# Mutations in an antibody Fv directed at an HTH cro/C1-type protein

The target was an HTH cro/C1-type domain-containing protein from Eubacteriales.

Target sequence: MNDKIFGEYLRSLRKSQNPPMTQEQLAKAIGRSKMTVSQFEKGKNAPPQGELLEKIISTLTLTTEQENRLRFLSSESRRTVPCDIEDYFFENPSICKAIRAAQASSANDAFWNELSGRLKKNNDQED

Starting Fv, numbered sequentially along each chain: VH: DVQLKQSGPGLVQPSQSLSITCTVSGFSLTDYSDHWVRQSPGKGLEWLGVILSDGDTDYNAAFISRLTISKDNSKSQVFFKMNSLQANDTGIYYCGREEDDDFLAYWGQGTSVTVSS VL: DIQMTQTTSSLSASLGDRVTISCRASQDISGDLNWYQQKPDGTVKLLIYYTNKLQSGVPSRFSGSGSGTDYSLTISNLEQEDIATYFCQQPYDYPLTFGGGTKLEIK

In silico complex, binder last:
Amino acid sequence: MNDKIFGEYLRSLRKSQNPPMTQEQLAKAIGRSKMTVSQFEKGKNAPPQGELLEKIISTLTLTTEQENRLRFLSSESRRTVPCDIEDYFFENPSICKAIRAAQASSANDAFWNELSGRLKKNNDQED
Amino acid sequence: DVQLKQSGPGLVQPSQSLSITCTVSGFSLTDYSDHWVRQSPGKGLEWLGVILSDGDTDYNAAFISRLTISKDNSKSQVFFKMNSLQANDTGIYYCGREEDDDFLAYWGQGTSVTVSS
Amino acid sequence: DIQMTQTTSSLSASLGDRVTISCRASQDISGDLNWYQQKPDGTVKLLIYYTNKLQSGVPSRFSGSGSGTDYSLTISNLEQEDIATYFCQQPYDYPLTFGGGTKLEIK
């Protein structure tokens, strides 16, 4: 079920490219067969992860939000931490402490969106 | 305009070979796959095989021993050859361009093939 | 191989009618279901892809629905030009397979 959600989103992102990208074109760019891409998109195989997922992401022209959605859907289907933040997560043990505190206060998605917005402004010094 | 135009003989004798040429326009064979489907009174529509944009082929197992699909990208032509025809191979043979995801948005006009006994 | 079944081989209807053509797959195909129209002269065109997505240039009186193993094509306000044979097709797995077709005739 979650594999199909990832697959449908991947298909939509591939088709939204300019010009639209075929399954064959994506497969060629990532060094895999057309069948492999078809199986991801139809939810027949578990979503790509690790280096293969990042190669798919770098091949497509995506916004940061779209990239992170793909990573989340792959990680959710496999019940893992997204690989791009895995090292950061384990190198910073206080992240779990903050997440537990947010969970205890019933923080919702709006809270996390506001927090990420503040962090983004600090990083965008030229803006 | 995307077009697929088929040529080839309409009458074939038993045990002979069938050859059909699908000439395409409005797109490049290096960008799209070309499929072959036939229609017969006994079995309806049957998928025969595909040639991918890179030239790799995949065939229906029922036909793999006698079917060859090839192409010439520079001439915009796909070639269909099936050997050892029998009476039950009588039907209409179509080429079709895969749009994406194995559905055929554009079809040739069909080649009616009769295998006389 | 995935078998596609259209139990109704022919169907008679009057102009202006709403008709529904059924298609069943031998296994769950997850909404990967296409519909094709074959005119009497043998020309074939795609009508519907992904169960319910209308191909460009196809009149909106055509619609598709279904999930899992059971799918249907509906033609509302039947017109003379809709006289044809309608085929379902699964693109879920190779070999690609088609239903047996439903021939639509005007009474």

Nothing here was measured; all structures and effects on binding were predicted.

Variant 1. Heavy-chain Phe103, a CDR-H3 residue with no stable target contact, was mutated to Ile. Predicted affinity rose, and this variant replaced the starting design as the baseline. Ile103 made no stable contact either, but heavy-chain Asp101 now rested against target Gln23, suggesting an indirect effect on the loop.

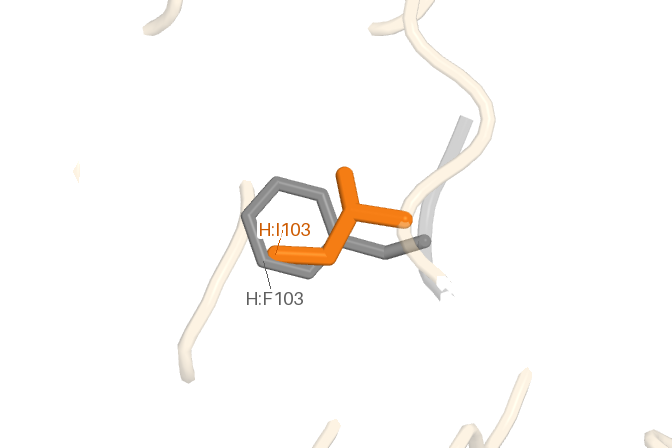
Heavy-chain Phe103 to Ile, with the old side chain gray and the new one orange; target residues, blue elsewhere, are too distant to appear. The close-ups each come from a single predicted structure, whose polar contacts are dashed; only those that persist from model to model count as bonds in the text.

Variant 2. Heavy-chain Asp102 to Ser was combined with light-chain Asp32 to Lys and Tyr50 to Trp. The aspartates had formed salt bridges with target Lys34 and Arg11, respectively, and the tyrosine had touched target Lys15. Predicted binding deteriorated sharply. No reliable complex emerged, possibly because two acids facing a basic surface had been removed and a positive charge added.

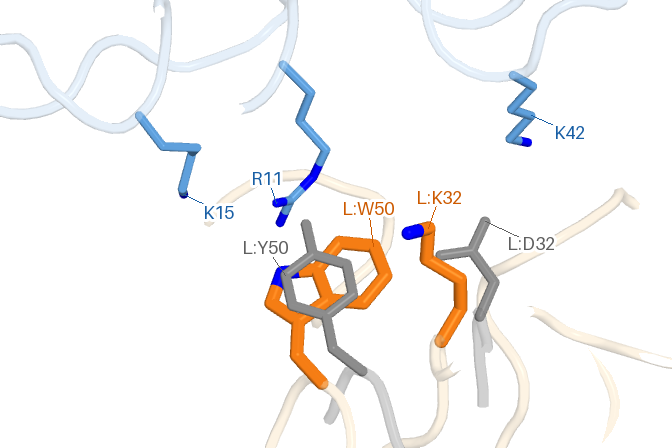
Light-chain Tyr50 to Trp and Asp32 to Lys, with target Arg11, Lys15 and Lys42.

Variant 3. Heavy-chain Glu98 to Gln and Asp102 to Trp accompanied light-chain Asp32 to Gln. Both heavy-chain acids had paired with target Lys34, and the light-chain acid with target Arg11. Binding was predicted to be greatly weakened relative to the baseline. The Fv could not be placed with confidence; depriving Lys34 of both acidic partners was a plausible cause.

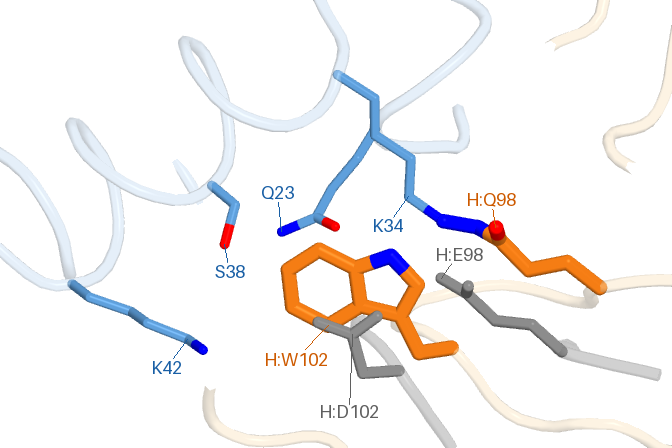
Heavy-chain Asp102 to Trp and Glu98 to Gln, with target Gln23, Lys34, Ser38 and Lys42.

Variant 4. Heavy-chain Asp58, which grazed target Met35 from CDR-H2, was mutated to Ser. Predicted binding was roughly maintained, and the mutation was not retained. Ser58 made no lasting contact, so this position appeared to contribute little here.

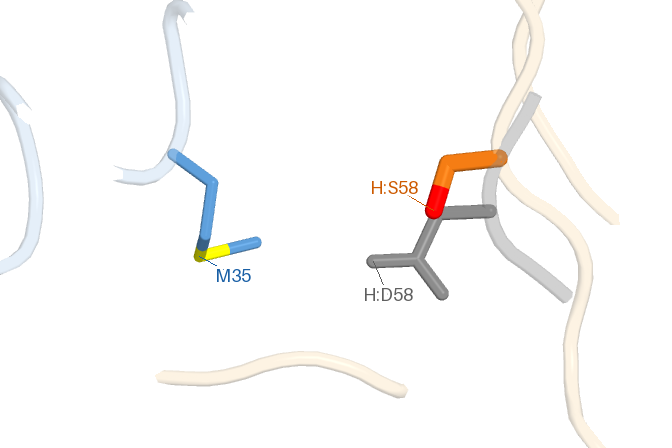
Heavy-chain Asp58 to Ser, with target Met35.

Variant 5. Heavy-chain Ser53 to Arg was made with light-chain Tyr50 to Ile and Pro91 to Arg. Ser53 had hydrogen-bonded to target Glu24 and Lys28, Tyr50 had lain against target Lys15, and the Pro91 backbone had bonded to target Lys42. Computed binding strength was far lower than for the baseline. No dependable binding geometry was found, perhaps because two long, positive side chains suited the nearby lysines poorly.

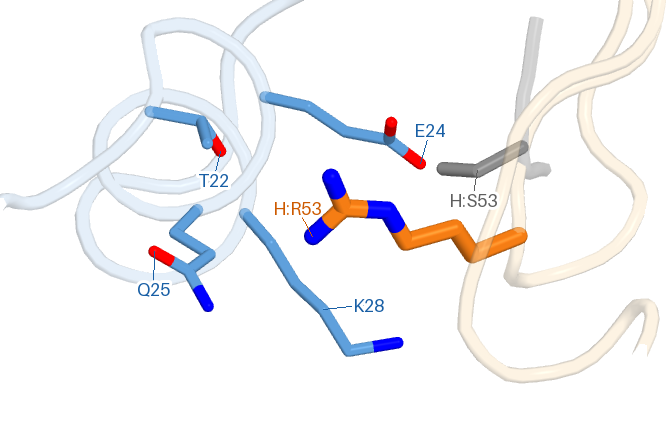
Heavy-chain Ser53 to Arg, with target Thr22, Glu24, Gln25 and Lys28.

Variant 6. Heavy-chain Leu52 to Asp and Asp58 to Ser were combined with light-chain Pro91 to Val. The old residues had, respectively, packed against target Lys34, grazed Met35 and made a backbone hydrogen bond to Lys42. Predicted affinity rose, and all three mutations entered the baseline. Asp52 kept the Lys34 contact and hydrogen-bonded to the target Met35 backbone, Ser58 packed against Met35, and Val91 preserved the backbone bond. Light-chain Tyr94 gained contacts with target Ser38 and Lys42. An acid beside Lys34 may have helped, although its contribution was not isolated.

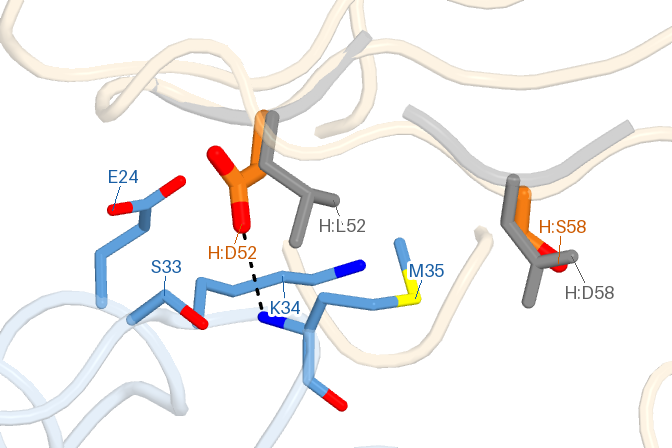
Heavy-chain Leu52 to Asp and Asp58 to Ser near target Glu24, Ser33, Lys34 and Met35, with the old binder superimposed on the new pose.

Variant 7. Heavy-chain Asp31 to Met and Ser53 to Ala accompanied light-chain Tyr92 to Arg. These positions had supplied a salt bridge to target Lys28, a hydrogen bond to Glu24 and packing against Lys4, respectively. Predicted binding persisted almost unchanged, and the baseline was kept. Met31 lost the bridge, Ala53 bonded to Glu24 through its backbone, and Arg92 paired with target Glu8 but approached the like-charged Arg11. Gains and losses may have cancelled.

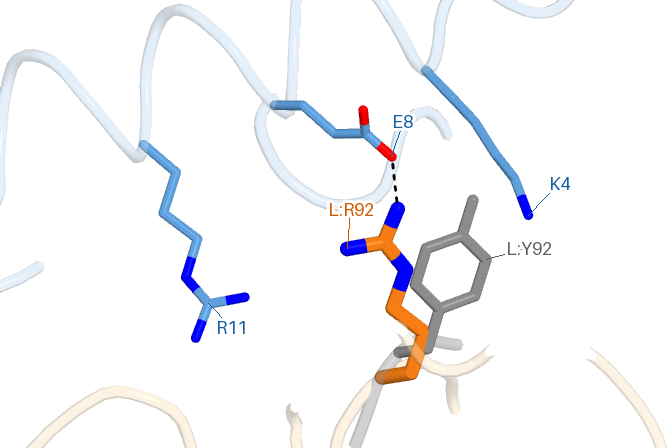
Light-chain Tyr92 to Arg, with target Lys4, Glu8 and Arg11.

Variant 8. Light-chain Asp32 to Asn and Asp93 to Ser replaced the salt-bridge partners of target Arg11 and Lys44. Modelled binding improved, and both mutations joined the baseline. Asn32 hydrogen-bonded to Arg11 and packed against target Lys42, while Ser93 only brushed Lys44. Heavy-chain Asp52 shifted its packing to target Ser33 and Met35. The two bridges therefore seemed dispensable, though the contacts did not clearly explain the gain.

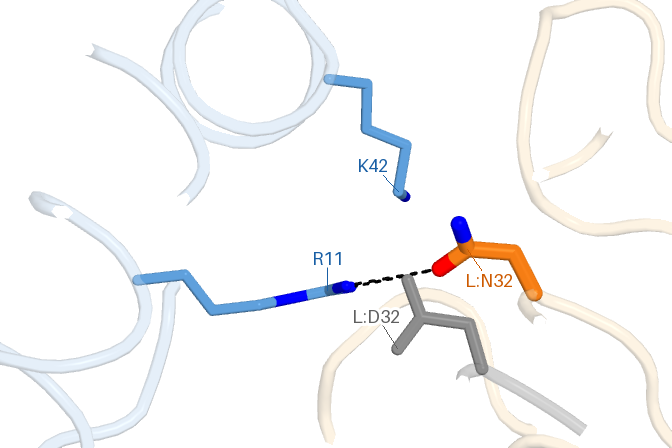
Light-chain Asp32 to Asn, with target Arg11 and Lys42.

Variant 9. Heavy-chain Ser58 to Arg and Asp102 to Arg were combined with light-chain Tyr92 to Asn. Ser58 had touched target Met35, Asp102 had bonded to target Lys34 and Ser38, and Tyr92 had rested on target Lys42 and Lys44. Expected binding was greatly reduced. The Fv adopted another pose, with both arginines paired with target Glu8 but near positive residues, and Asn92 scarcely engaged. Charge reversal opposite Lys34 probably disfavored the previous arrangement.

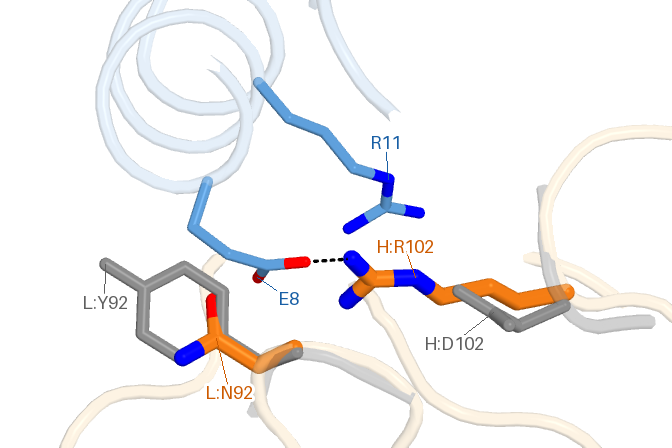
Heavy-chain Asp102 to Arg and light-chain Tyr92 to Asn near target Glu8 and Arg11, with the old binder superimposed on the new pose.

Variant 10. The heavy chain received Thr30 to Pro, Thr57 to Glu and Asp100 to Tyr. The Thr30 backbone had bonded to target Lys28, and Thr57 had grazed target Met35. Asp100 had bridged target Arg14 and Lys15 while contacting Thr22 and Gln23. Predicted binding strength was far below the baseline. The pose changed, and of the mutated residues only Tyr100 held a contact, with Thr22. Loss of the Asp100 salt bridges was the likeliest cause.

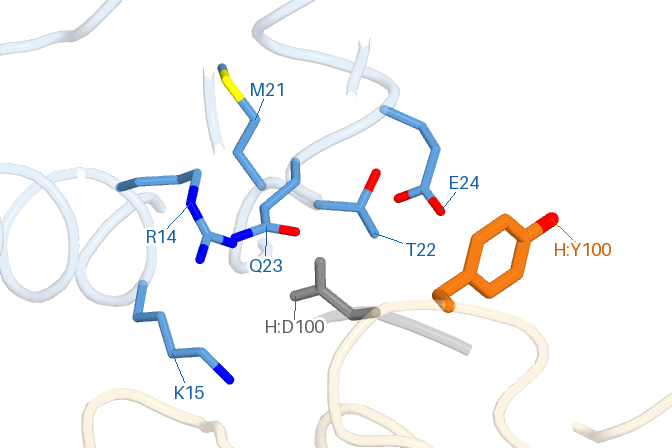
Heavy-chain Asp100 to Tyr, with target Arg14, Lys15 and Met21 through Glu24.

Variant 11. Light-chain Tyr50 to Phe was paired with light-chain Tyr94 to Lys. Tyr50 had brushed target Arg11, whereas Tyr94 had hydrogen-bonded to target Lys34 and covered Met35, Ser38 and Gln39. Computed affinity fell. Phe50 packed against Arg11, but Lys94 found no stable partner, suggesting that a flexible, positive side chain could not replace the ring.

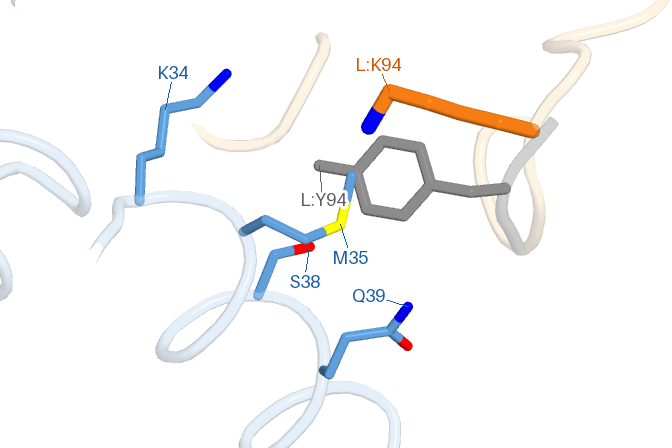
Light-chain Tyr94 to Lys, with target Lys34, Met35, Ser38 and Gln39.

Variant 12. Heavy-chain Asp100 to Glu and Asp102 to Trp altered two CDR-H3 acids, the first paired with target Arg14 and Lys15 and the second with target Lys34. Modelled binding deteriorated greatly. In a different pose, Glu100 touched only target Thr22, and Trp102 lay against target Arg11 and Lys15. The bulky, uncharged tryptophan may have sufficed to displace the loop, so tolerance for Glu100 remained unknown.

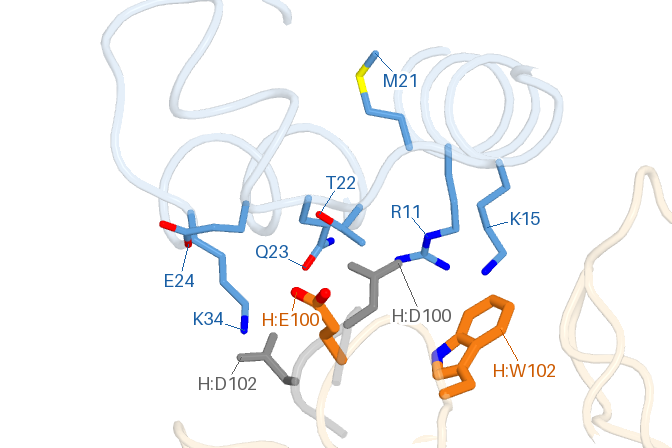
Heavy-chain Asp100 to Glu and Asp102 to Trp, with target residues including Arg11, Lys15, Thr22 and Lys34.

Variant 13. Heavy-chain Tyr32 to Phe and Ser33 to Asp accompanied light-chain Tyr92 to Asp. In CDR-H1, Tyr32 had grazed target Glu24 and Ser33 had hydrogen-bonded to it; Tyr92 had packed against target Lys42 and Lys44. Binding was predicted to be much weakened. The Fv repositioned, pairing Asp33 with target Lys42 and leaving Phe32 and Asp92 with little or no contact. Repulsion between Asp33 and target Glu24 may have driven the move.

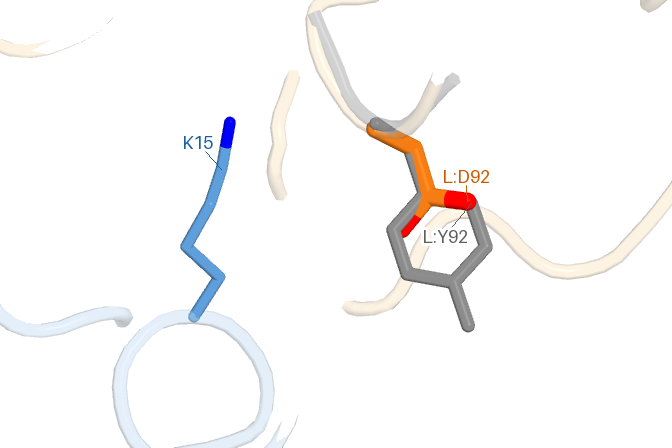
Light-chain Tyr92 to Asp near target Lys15, with the old binder superimposed on the new pose.

Variant 14. Light-chain Tyr94, which contacted target Lys34, Met35, Ser38 and Gln39 from CDR-L3, was mutated to His. Expected binding was reduced. His94 retained only the Met35 contact, suggesting that the larger ring and hydroxyl of tyrosine fitted this helix better.

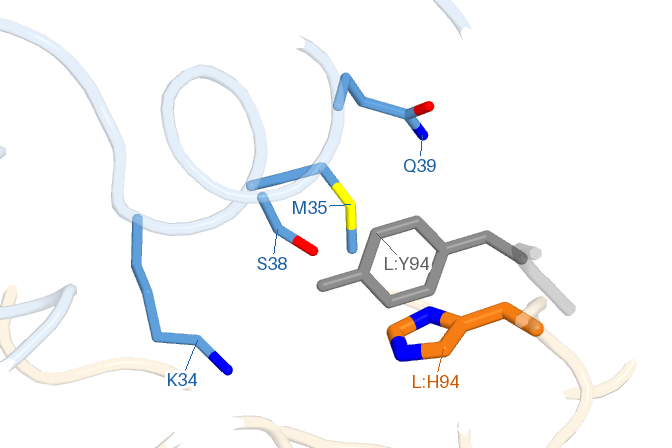
Light-chain Tyr94 to His, with target Lys34, Met35, Ser38 and Gln39.

Variant 15. Heavy-chain Ser33 to Asp and Thr57 to Leu replaced a hydrogen-bond partner of target Glu24 and a marginal contact with target Met35. Computed binding strength was far lower than for the baseline. The pose changed, with Asp33 just reaching target Lys42 and Leu57 unengaged. As in variant 13, an acid opposite Glu24 was the probable cause.

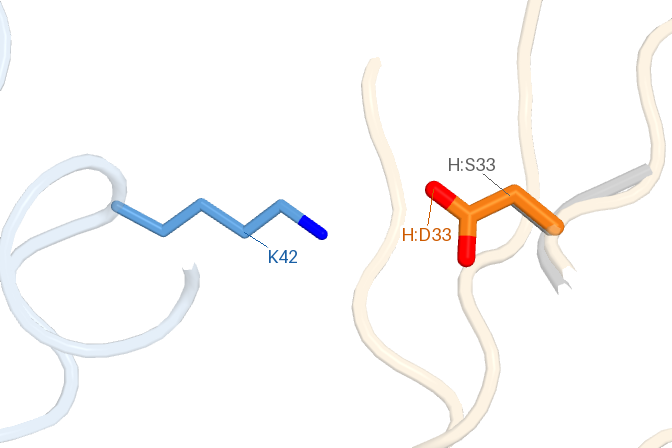
Heavy-chain Ser33 to Asp near target Lys42, with the old binder superimposed on the new pose.

Variant 16. Heavy-chain Asp52 to Tyr was combined with the light-chain reversions Asn32 to Asp and Ser93 to Asp. Asp52 had contacted target Ser33, Met35 and the Lys34 backbone; Asn32 had engaged target Arg11 and Lys42, and Ser93 had brushed target Lys44. Predicted affinity fell. The restored acids formed salt bridges with Arg11, Lys42 and Lys44, while Tyr52 packed against Lys34 and Met35 without the hydrogen bond. Either that loss or the undoing of variant 8 could have been responsible.

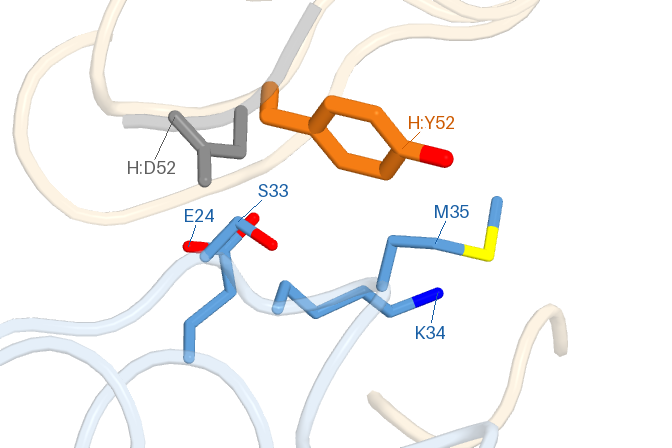
Heavy-chain Asp52 to Tyr, with target Glu24, Ser33, Lys34 and Met35.

Variant 17. Heavy-chain Thr30 to Lys accompanied light-chain Tyr92 to Phe. The Thr30 backbone had bonded to target Lys28, and Tyr92 had rested on target Lys42 and Lys44. Modelled binding remained about the same, and the baseline was kept. Lys30 lost its contact, while Phe92 preserved the packing, suggesting that the hydroxyl was unnecessary.

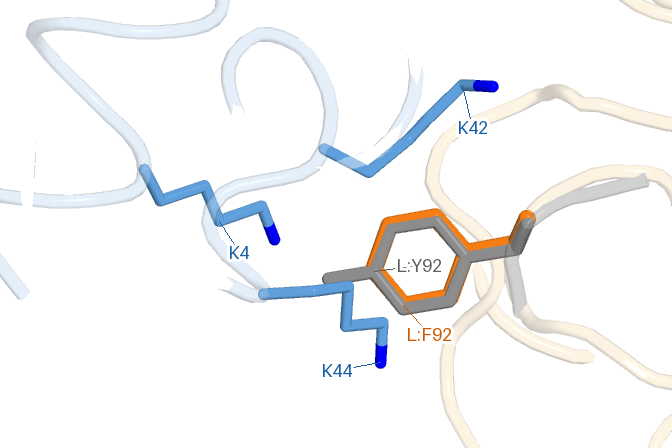
Light-chain Tyr92 to Phe, with target Lys4, Lys42 and Lys44.

The best design was variant 8, carrying heavy-chain Leu52 to Asp, Asp58 to Ser and Phe103 to Ile, and light-chain Asp32 to Asn, Pro91 to Val and Asp93 to Ser. Its predicted binding was far better than that of the starting Fv, and its interface was modelled with moderate confidence.

Final sequence: VH: DVQLKQSGPGLVQPSQSLSITCTVSGFSLTDYSDHWVRQSPGKGLEWLGVIDSDGDTSYNAAFISRLTISKDNSKSQVFFKMNSLQANDTGIYYCGREEDDDILAYWGQGTSVTVSS VL: DIQMTQTTSSLSASLGDRVTISCRASQDISGNLNWYQQKPDGTVKLLIYYTNKLQSGVPSRFSGSGSGTDYSLTISNLEQEDIATYFCQQVYSYPLTFGGGTKLEIK

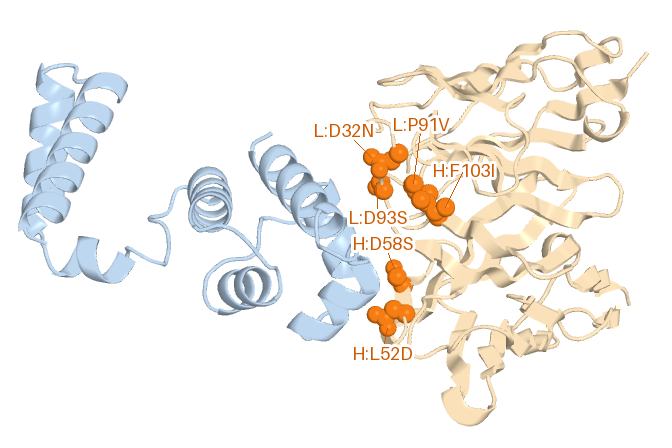
The final complex, with the target pale blue, the binder pale orange and side chains differing from the start as orange spheres.

The predictions favored an acidic CDR-H3, with heavy-chain Glu98 and Asp102 facing target Lys34, and heavy-chain Asp100 and Asp101 facing target Arg14 and Lys15. Ile was preferred to Phe at neighboring position 103. They also favored small, uncharged heavy-chain residues at 33 and 53 beside target Glu24, and heavy-chain Asp52 and Ser58 near target Met35. On the light chain, they favored Tyr94 against the helix bearing target Met35 and neutral polar residues at 32 and 93, while either Tyr or Phe suited position 92.

The changes to avoid, judged mostly from combined mutations, were removing CDR-H3 acids, placing an acid at heavy-chain 33, adding positive side chains opposite the basic patches, and replacing light-chain Tyr94.